How does a small protein grip a surface that mixes acidic side chains, polar amides and exposed leucines? Charges need partners, greasy patches need cover, and any hydrogen bond taken from water needs replacing. That is the problem set by a largely helical site on a MAE_28990/MAE_18760 family HEPN-like nuclease from Cyanophyceae. All structures and binding outcomes here are computed, not measured.

The target: MGKIRTIDDLLDSLASESQRRKQEMITLNFLLDGRRKHEVKVICRSSVVLAYAHWEQFVHHAAEVYINYVDSRRLSLDKLSLNLQIVGCQRLIKNVINYKSEFGYQSQLIEQLKLKCSETVTLRYDEMKQKSNLDAESFQRICEILGIETTLWRDKYGFINDLYRTRCNIAHGELSSDSPQVEYAKEVLDFVIHGIDHFKTDIENAALNKDYLL

The starting 63-residue minibinder: MSDKELLLSMNKKQRNAYRVAKHPREGNSEDELVEKIIEYFAEKYPDDPITEEEAREVIRAMQ

Here is the predicted structure of the unmutated complex.
């Protein structure tokens, strides 16, 4: 990932990554047309797996771009929204949780919170990232980390879960008799193409509106 | 005008309306998008509702 310092860096990174991924899915959609029945089954499985990969990778990429952008603002804890204060304090929070009988980590938390209110904090998405399993719960958690309001996404959570489960079944070697239908594969491609654009817009809005500020 | 140029030209309220207008996947009429934007603002920004004219301005700018 290139350095993300300016709003133009953020906007350009999101545009480039979204266009690259959408182009591959548009190609997959064309490959579904005019195929023989056995070819269609292979392309449908491939389309679901690849579309899920594009969805997962774009969500994490866009989240990291946003966190890197906010990090480059060189803000103190007292200037950040609550969700990003949590990101900036994640290591301190983890130490208290992991070593809960050690008073020294509790002391360190309090002392460092006082210091971080006036000094620049470092924000890293990798410290918040869990293992890949982009179901609806994980997507909502990413939105909470970033401070993205999810009203517009909630009617899509069922589909996000179905896509995740279908991808897992295919990737784990489920029988080919359970292959996705063409209609579902096309719906997945359409969902991810539009979903990438919607999440890009969420990030662009958050950055331009300065939603990262308290 | 590119999407980048459009977003940079908008204020915060316009960008919030833009986000709502871009989220439906189906082809919606302008009237349908206006309704969705107004309903969203009534719920999420009750102290700063959006007017029908403001919503239409954003939708038409996206064209």
């Amino acid at each position: 990932m290139g350095k993300i310092r300016t709003i133009d860096d953020l906007l350009d990174s999101l545009a480039s990554e979204s266009q690259r991924r959408k182009q591959e899915m548009i190609t997959l959609n064309f490959l579904l047309d005019g195929r023989r029945k056995h070819e269609v089954k292979v392309i449908c499985r491939s389309s679901v797996v690849l579309a899920y990969a594009h969805w997962e990778q774009f969500v994490h990429h866009a989240a990291e771009v946003y966190i890197n952008y906010v990090d480059s603002r060189r803000l103190s804890l007292d200037k950040l929204s609550l969700n990003l204060q949590i990101v900036g304090c994640q290591r301190l929070i983890k130490n208290v949780i992991n070593y809960k009988s050690e008073f020294g980590y509790q002391s360190q938390l309090i002392e460092q919170l006082k210091l971080k209110c006036s000094e620049t904090v470092t924000l890293r998405y990798d410290e918040m990232k869990q293992k890949s399993n982009l179901d609806a719960e994980s997507f909502q958690r990413i939105c909470e980390i970033l401070g993205i309001e999810t009203t517009l996404w909630r009617d899509k959570y069922g589909f996000i879960n179905d896509l995740y489960r279908t991808r897992c079944n295919i990737a784990h070697g489920e029988l080919s008799s359970d292959s996705p239908q063409v209609e579902y594969a096309k719906e997945v491609l359409d969902f991810v193409i539009h979903g990438i654009d919607h999440f890009k817009t969420d990030i662009e809005n958050a950055a331009l509106n300065k939603d990262y500020l308290l | 005008m590119s999407d980048k140029e459009l977003l940079l030209s908008m204020n915060k309220k316009q960008r919030n309306a833009y986000r709502v207008a871009k989220h439906p996947r189906e082809g919606n009429s302008e009237d349908e998008l206006v309704e969705k934007i107004i309903e969203y603002f009534a719920e999420k920004y009750p102290d700063d509702p959006i007017t029908e004219e403001e919503a239409r301005e954003v939708i038409r700018a996206m064209q």

Each step mutates the parent, meaning the best binder so far.

## Step 1

Q: Will the target be bound less tightly after p.Leu8Ser and p.Lys44Tyr?

A: Yes, predicted binding is far weaker. In the parent, Leu8 on helix 1 rests against target Leu11, while Lys44 on helix 3 pairs with target Glu149 and hydrogen-bonds to Thr151. The mutations remove a greasy group and a charge, but without a reliable pose neither can be singled out.

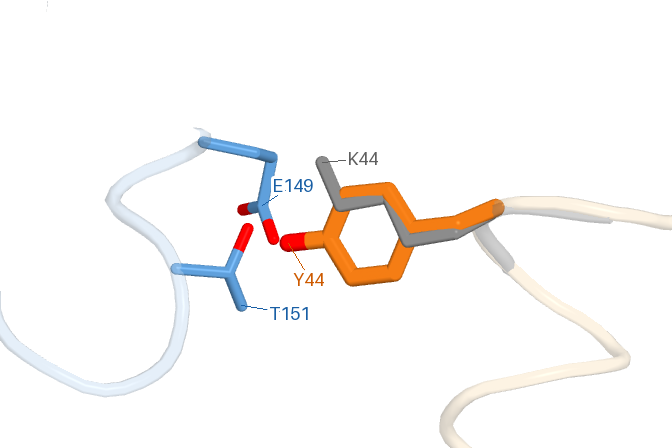
Overlaid on the parent's pose, p.Lys44Tyr appears near target Glu149 and Thr151, with the old side chain gray, the new orange and target residues blue. Here and below, any dashes link polar atoms that lie close in one sampled model; the description keeps to bonds found in a majority of the models.

## Step 2

Q: Tighter or looser binding after p.Arg19Asn and p.His23Tyr?

A: Much looser, the model predicts. On helix 2, Asn19 trades arginine's salt bridge to target Asp202 for a hydrogen bond and no longer reaches Glu149 or Leu152. Tyr23 loses histidine's contact with target Trp153 and its hydrogen bond to Lys156. Lost reach and charge may both matter.

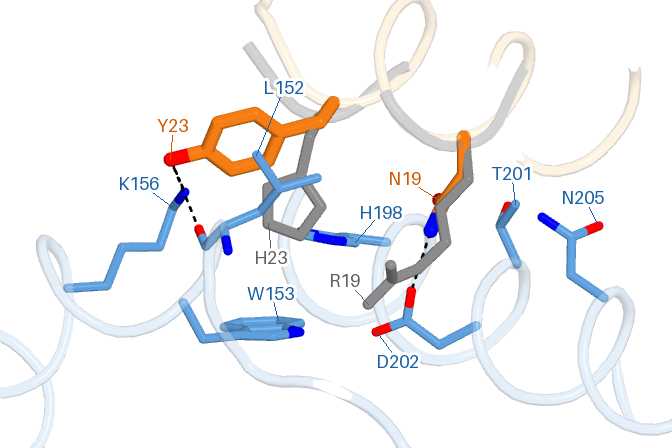
Mutations p.Arg19Asn and p.His23Tyr, with target Leu152, Trp153, Lys156 and Asp202.

## Step 3

Q: Can you tell whether p.Arg15Ser and p.His23Asn damage the interface?

A: Yes, predicted binding suffers badly, and no credible pose emerges. The parent's Arg15, on helix 2, hydrogen-bonds to target Leu208's backbone and Asn209, while His23 nestles against target Leu152, Trp153 and His198. The smaller replacements probably cannot span these surfaces.

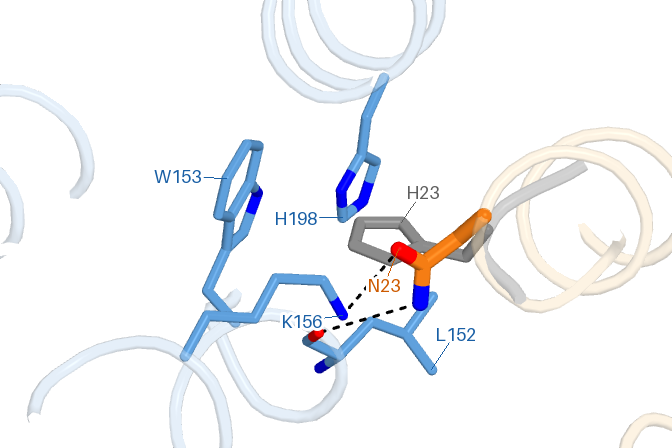
Mutation p.His23Asn, with target Leu152, Trp153, Lys156 and His198.

## Step 4

Q: If p.Lys4Arg and p.Lys44Ile were made, would binding suffer?

A: No, predicted binding improves, and this becomes the parent. Arg4 on helix 1 keeps lysine's salt bridges to target Asp8 and Asp12; its broad guanidinium may suit paired carboxylates. Ile44 gives up lysine's polar bonds but still leans on target Glu149. Binder Lys12 also gains a salt bridge to target Asp211. Neither mutation can take sole credit.

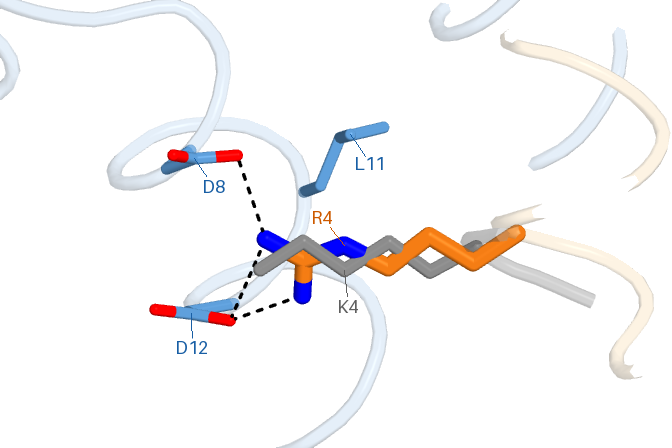
Mutation p.Lys4Arg, with target Asp8, Leu11 and Asp12.

## Step 5

Q: Can p.Lys22Met and p.Glu26His be regarded as beneficial?

A: No, they are predicted to be detrimental. Met22 on helix 2 preserves the backbone hydrogen bond to target His198, and loop position 26 has no steady partner before or after. The contacts leave this decline unexplained.

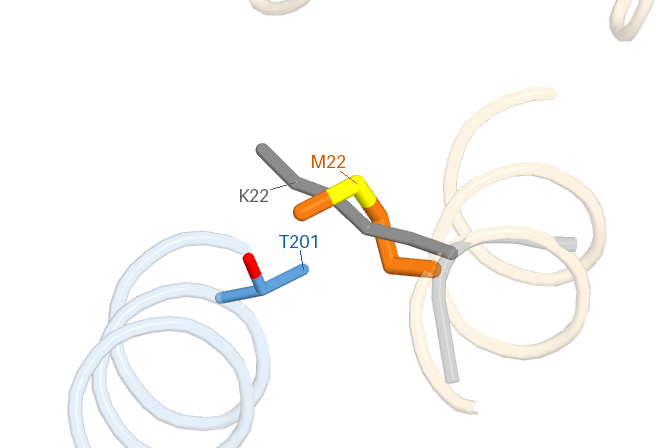
Mutation p.Lys22Met, with target Thr201.

## Step 6

Q: Will the target be held less tightly after p.Arg19Trp and p.Arg25Lys?

A: Yes, far less tightly in the prediction, which finds no dependable pose. Tryptophan cannot reproduce Arg19's salt bridge to target Asp202. Lysine retains the charge with which loop residue Arg25 meets target Asp190, so position 19 is the likelier, though unproven, cause.

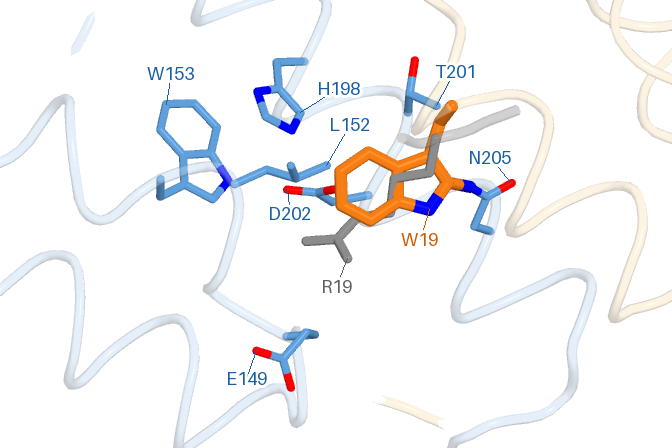
Mutation p.Arg19Trp, with target Glu149, Leu152 and Asp202.

## Step 7

Q: Tighter or looser after p.Leu7Pro and p.Arg25Gln?

A: Far looser by prediction, with the binder's placement uncertain. The parent's Leu7 lies against target Glu204, and proline may distort helix 1 there. Glutamine also removes the charge that pairs Arg25 with target Asp190.

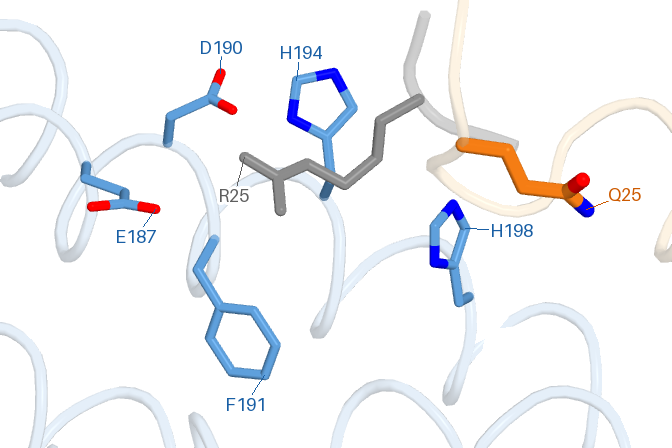
Mutation p.Arg25Gln on the parent's pose, with target Asp190, Phe191 and His194.

## Step 8

Q: Would you say p.Leu7Trp and p.Tyr18Trp damage the interface?

A: Yes, modelled binding suffers greatly. Trp7 extends beyond target Glu204 to Leu11, Asn205 and Leu208, but Trp18 on helix 2 only grazes target Thr201, where tyrosine sat snugly. Binder His23 also loses its hydrogen bond to target Lys156. The bulky rings may disturb the fit despite adding contacts.

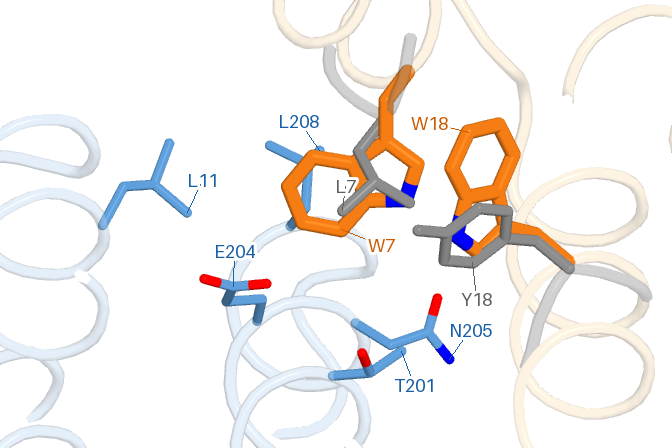
Mutations p.Leu7Trp and p.Tyr18Trp, with target Leu11, Thr201, Glu204 and Leu208.

## Step 9

Q: With p.Arg19Leu and p.Ile44Val, would binding suffer?

A: Yes, severely, according to the model, which yields no trustworthy pose. Leucine offers neither Arg19's salt bridge to target Asp202 nor its hydrogen bond to the Glu149 backbone. Valine merely trims the side chain beside target Glu149, so suspicion falls mainly on losing arginine.

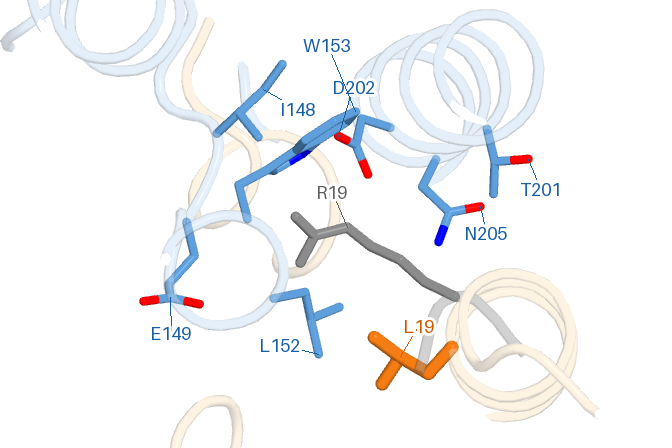
Mutation p.Arg19Leu on the parent's pose, with target Glu149, Leu152 and Asp202.

## Step 10

Q: Do p.Arg4Asn and p.Asn16His count as beneficial?

A: No, they are predicted to be highly detrimental, leaving the pose unresolved. Short, neutral asparagine cannot replace Arg4's salt bridges to target Asp8 and Asp12. On helix 2, histidine may also spoil Asn16's hydrogen bond to target Asn209.

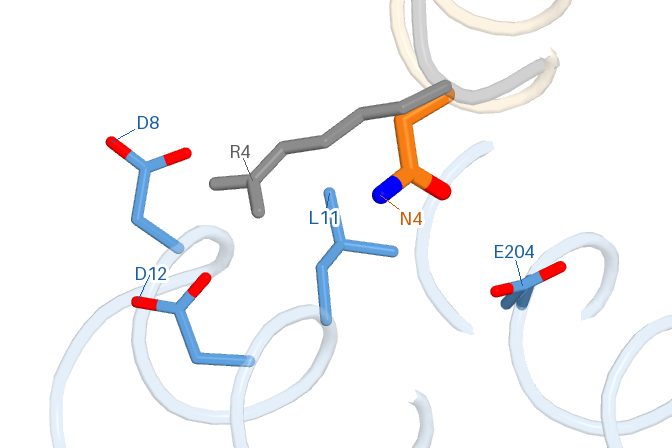
Mutation p.Arg4Asn on the parent's pose, with target Asp8, Leu11 and Asp12.

## Step 11

Q: Will the grip on the target loosen after p.Arg4His and p.Leu8Ile?

A: Yes, predicted binding weakens. His4 still touches target Leu11 but loses both aspartate salt bridges, while position 8 only brushes the target with either side chain. Binder His23 also changes hydrogen-bond partners. The missing positive charge is a plausible explanation.

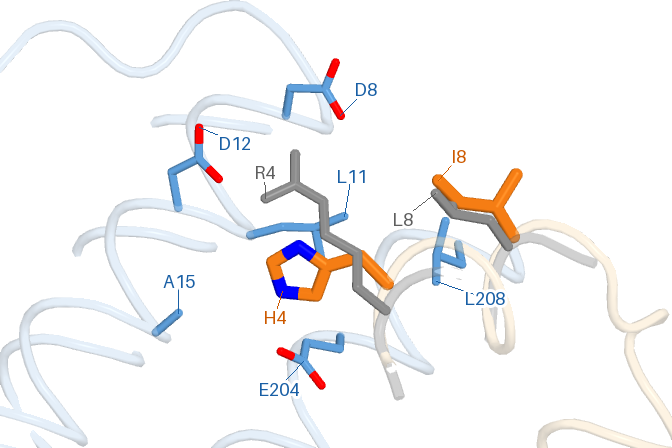
Mutations p.Arg4His and p.Leu8Ile, with target Asp8, Leu11, Asp12 and Leu208.

## Step 12

Q: Tighter or looser binding after p.Arg4Lys and p.Leu7Gln?

A: Looser, as modelled. Lys4 retains both salt bridges, and Gln7 adds a hydrogen bond to target Glu204 and contact with Leu208. However, binder Lys12 loses target Asp211, and binder Arg15 loses its backbone hydrogen bond to target Asn205. Local gains may come at a price elsewhere.

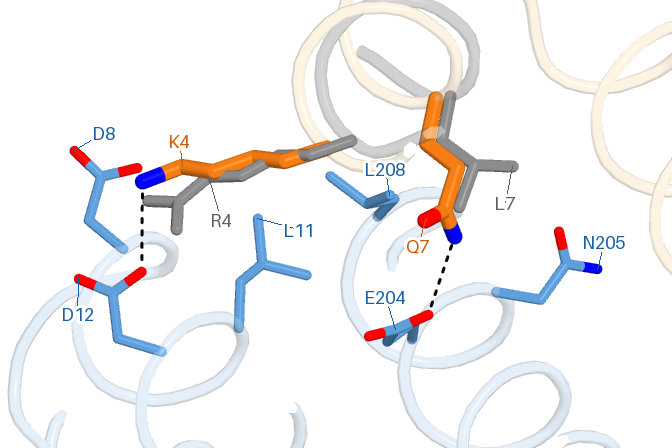
Mutations p.Arg4Lys and p.Leu7Gln, with target Asp8, Asp12, Glu204 and Leu208.

## Step 13

Q: Can you tell whether p.Arg15Ile and p.Ile44Val harm the interface?

A: Yes, computed binding suffers heavily. Ile15 still lies against target Leu208 and Asn209, but arginine's hydrogen bonds to both disappear. Val44 keeps its contact with target Glu149. This suggests that position 15 needs hydrogen-bond donors as well as bulk.

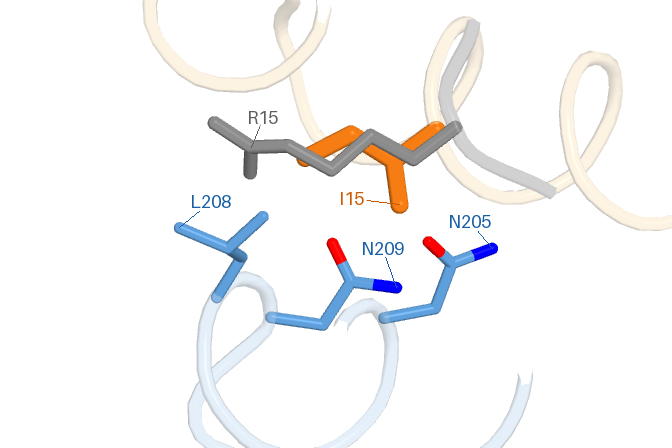
Mutation p.Arg15Ile, with target Asn205, Leu208 and Asn209.

## Step 14

Q: If p.Asp3Glu and p.Pro24Asn were made, would binding suffer?

A: No, it is predicted to improve, and both mutations are carried forward. Neither original residue has a steady target contact. Glu3 on helix 1, a methylene longer, now forms a salt bridge with target Lys200 despite nearing the like-charged Glu204. Asn24, ending helix 2, just skims target Leu152.

Nearby, binder His23 swaps hydrogen bonds to target Leu152 and Lys156 for one to Asp202, and binder Arg25 loses its salt bridge. Either the new ion pair or this rearrangement could explain the gain.

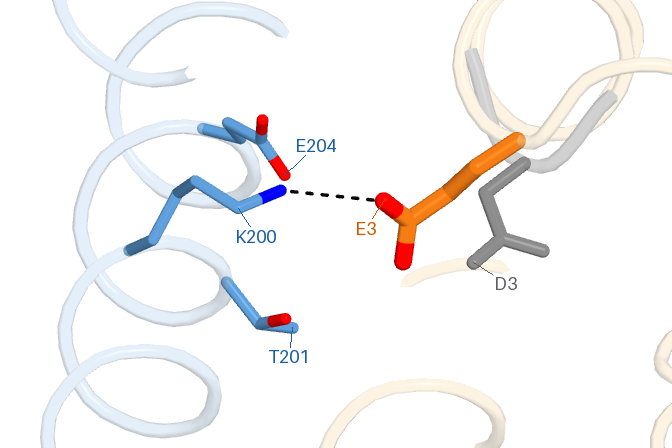
Mutation p.Asp3Glu, with target Lys200, Thr201 and Glu204.

## Step 15

Q: Can p.Leu7Val and p.Lys22His be regarded as beneficial?

A: No, the prediction is unfavorable. Shorter Val7 leaves target Glu204 and scarcely reaches Leu208. His22 touches target Asp197 but lacks the salt bridge that Lys22 makes in this parent. Binder Glu3 also loses target Lys200, so weaker electrostatics may contribute.

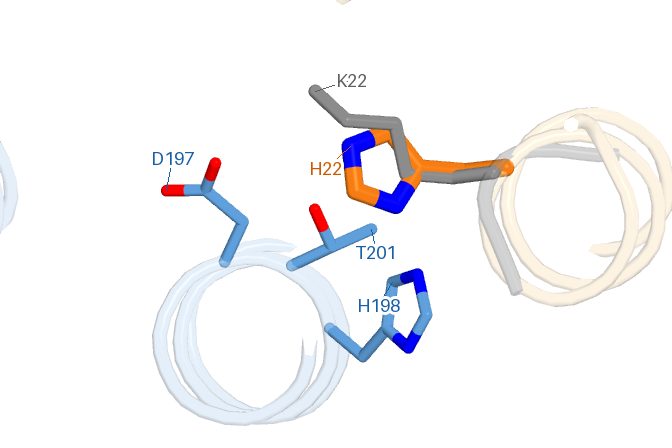
Mutation p.Lys22His, with target Asp197, His198 and Thr201.

## Step 16

Q: Will the target be bound less tightly after p.Tyr40Glu and p.Ile44Met?

A: Yes, predicted binding falls sharply. On helix 3, Tyr40 hydrogen-bonds to target Glu149 and covers Thr151 and Leu152; Glu40 makes no lasting contact, perhaps repelled by Glu149. Met44 touches target Leu152 instead of Glu149, and the whole binder shifts.

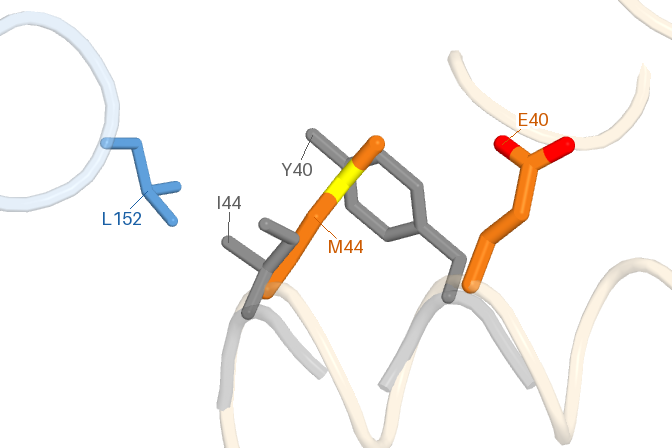
Mutations p.Tyr40Glu and p.Ile44Met near target Leu152, with the parent laid onto the variant's pose.

## What this target wants

The best design comes from step 14 and carries p.Asp3Glu, p.Lys4Arg, p.Pro24Asn and p.Lys44Ile. Its predicted binding is far better than the start's, with a confidently modelled interface.

Its sequence: MSERELLLSMNKKQRNAYRVAKHNREGNSEDELVEKIIEYFAEIYPDDPITEEEAREVIRAMQ

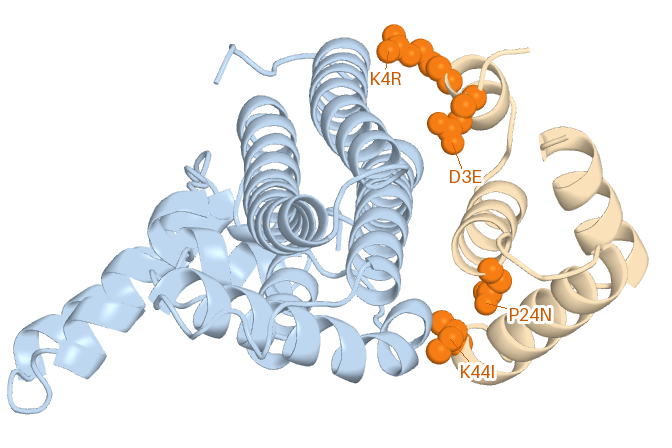
The final complex, with the target pale blue, the binder pale orange and side chains changed from the start as orange spheres.

Because the mutations come in pairs, single-position preferences remain inferences. The predictions favor a helix 2 core of Arg15, hydrogen-bonding to target Leu208 and Asn209; Arg19, linking the target's Glu149 backbone to Asp202; and His23, fitted against target Leu152, Trp153 and His198. Binder Asn16, Tyr18 and Lys22 support it at target Asn209, Thr201 and Asp197, respectively.

On helix 1, they favor a long cation at position 4 for target Asp8 and Asp12, glutamate at 3 for target Lys200, and leucine at 7. On helix 3, they favor Tyr40 over target Leu152, while position 44 needs no charge and accepts isoleucine.

The predictions argue against neutral replacements for the arginines at 4, 15 and 19, proline within helix 1, paired tryptophans at 7 and 18, and an acid at 40 beside target Glu149.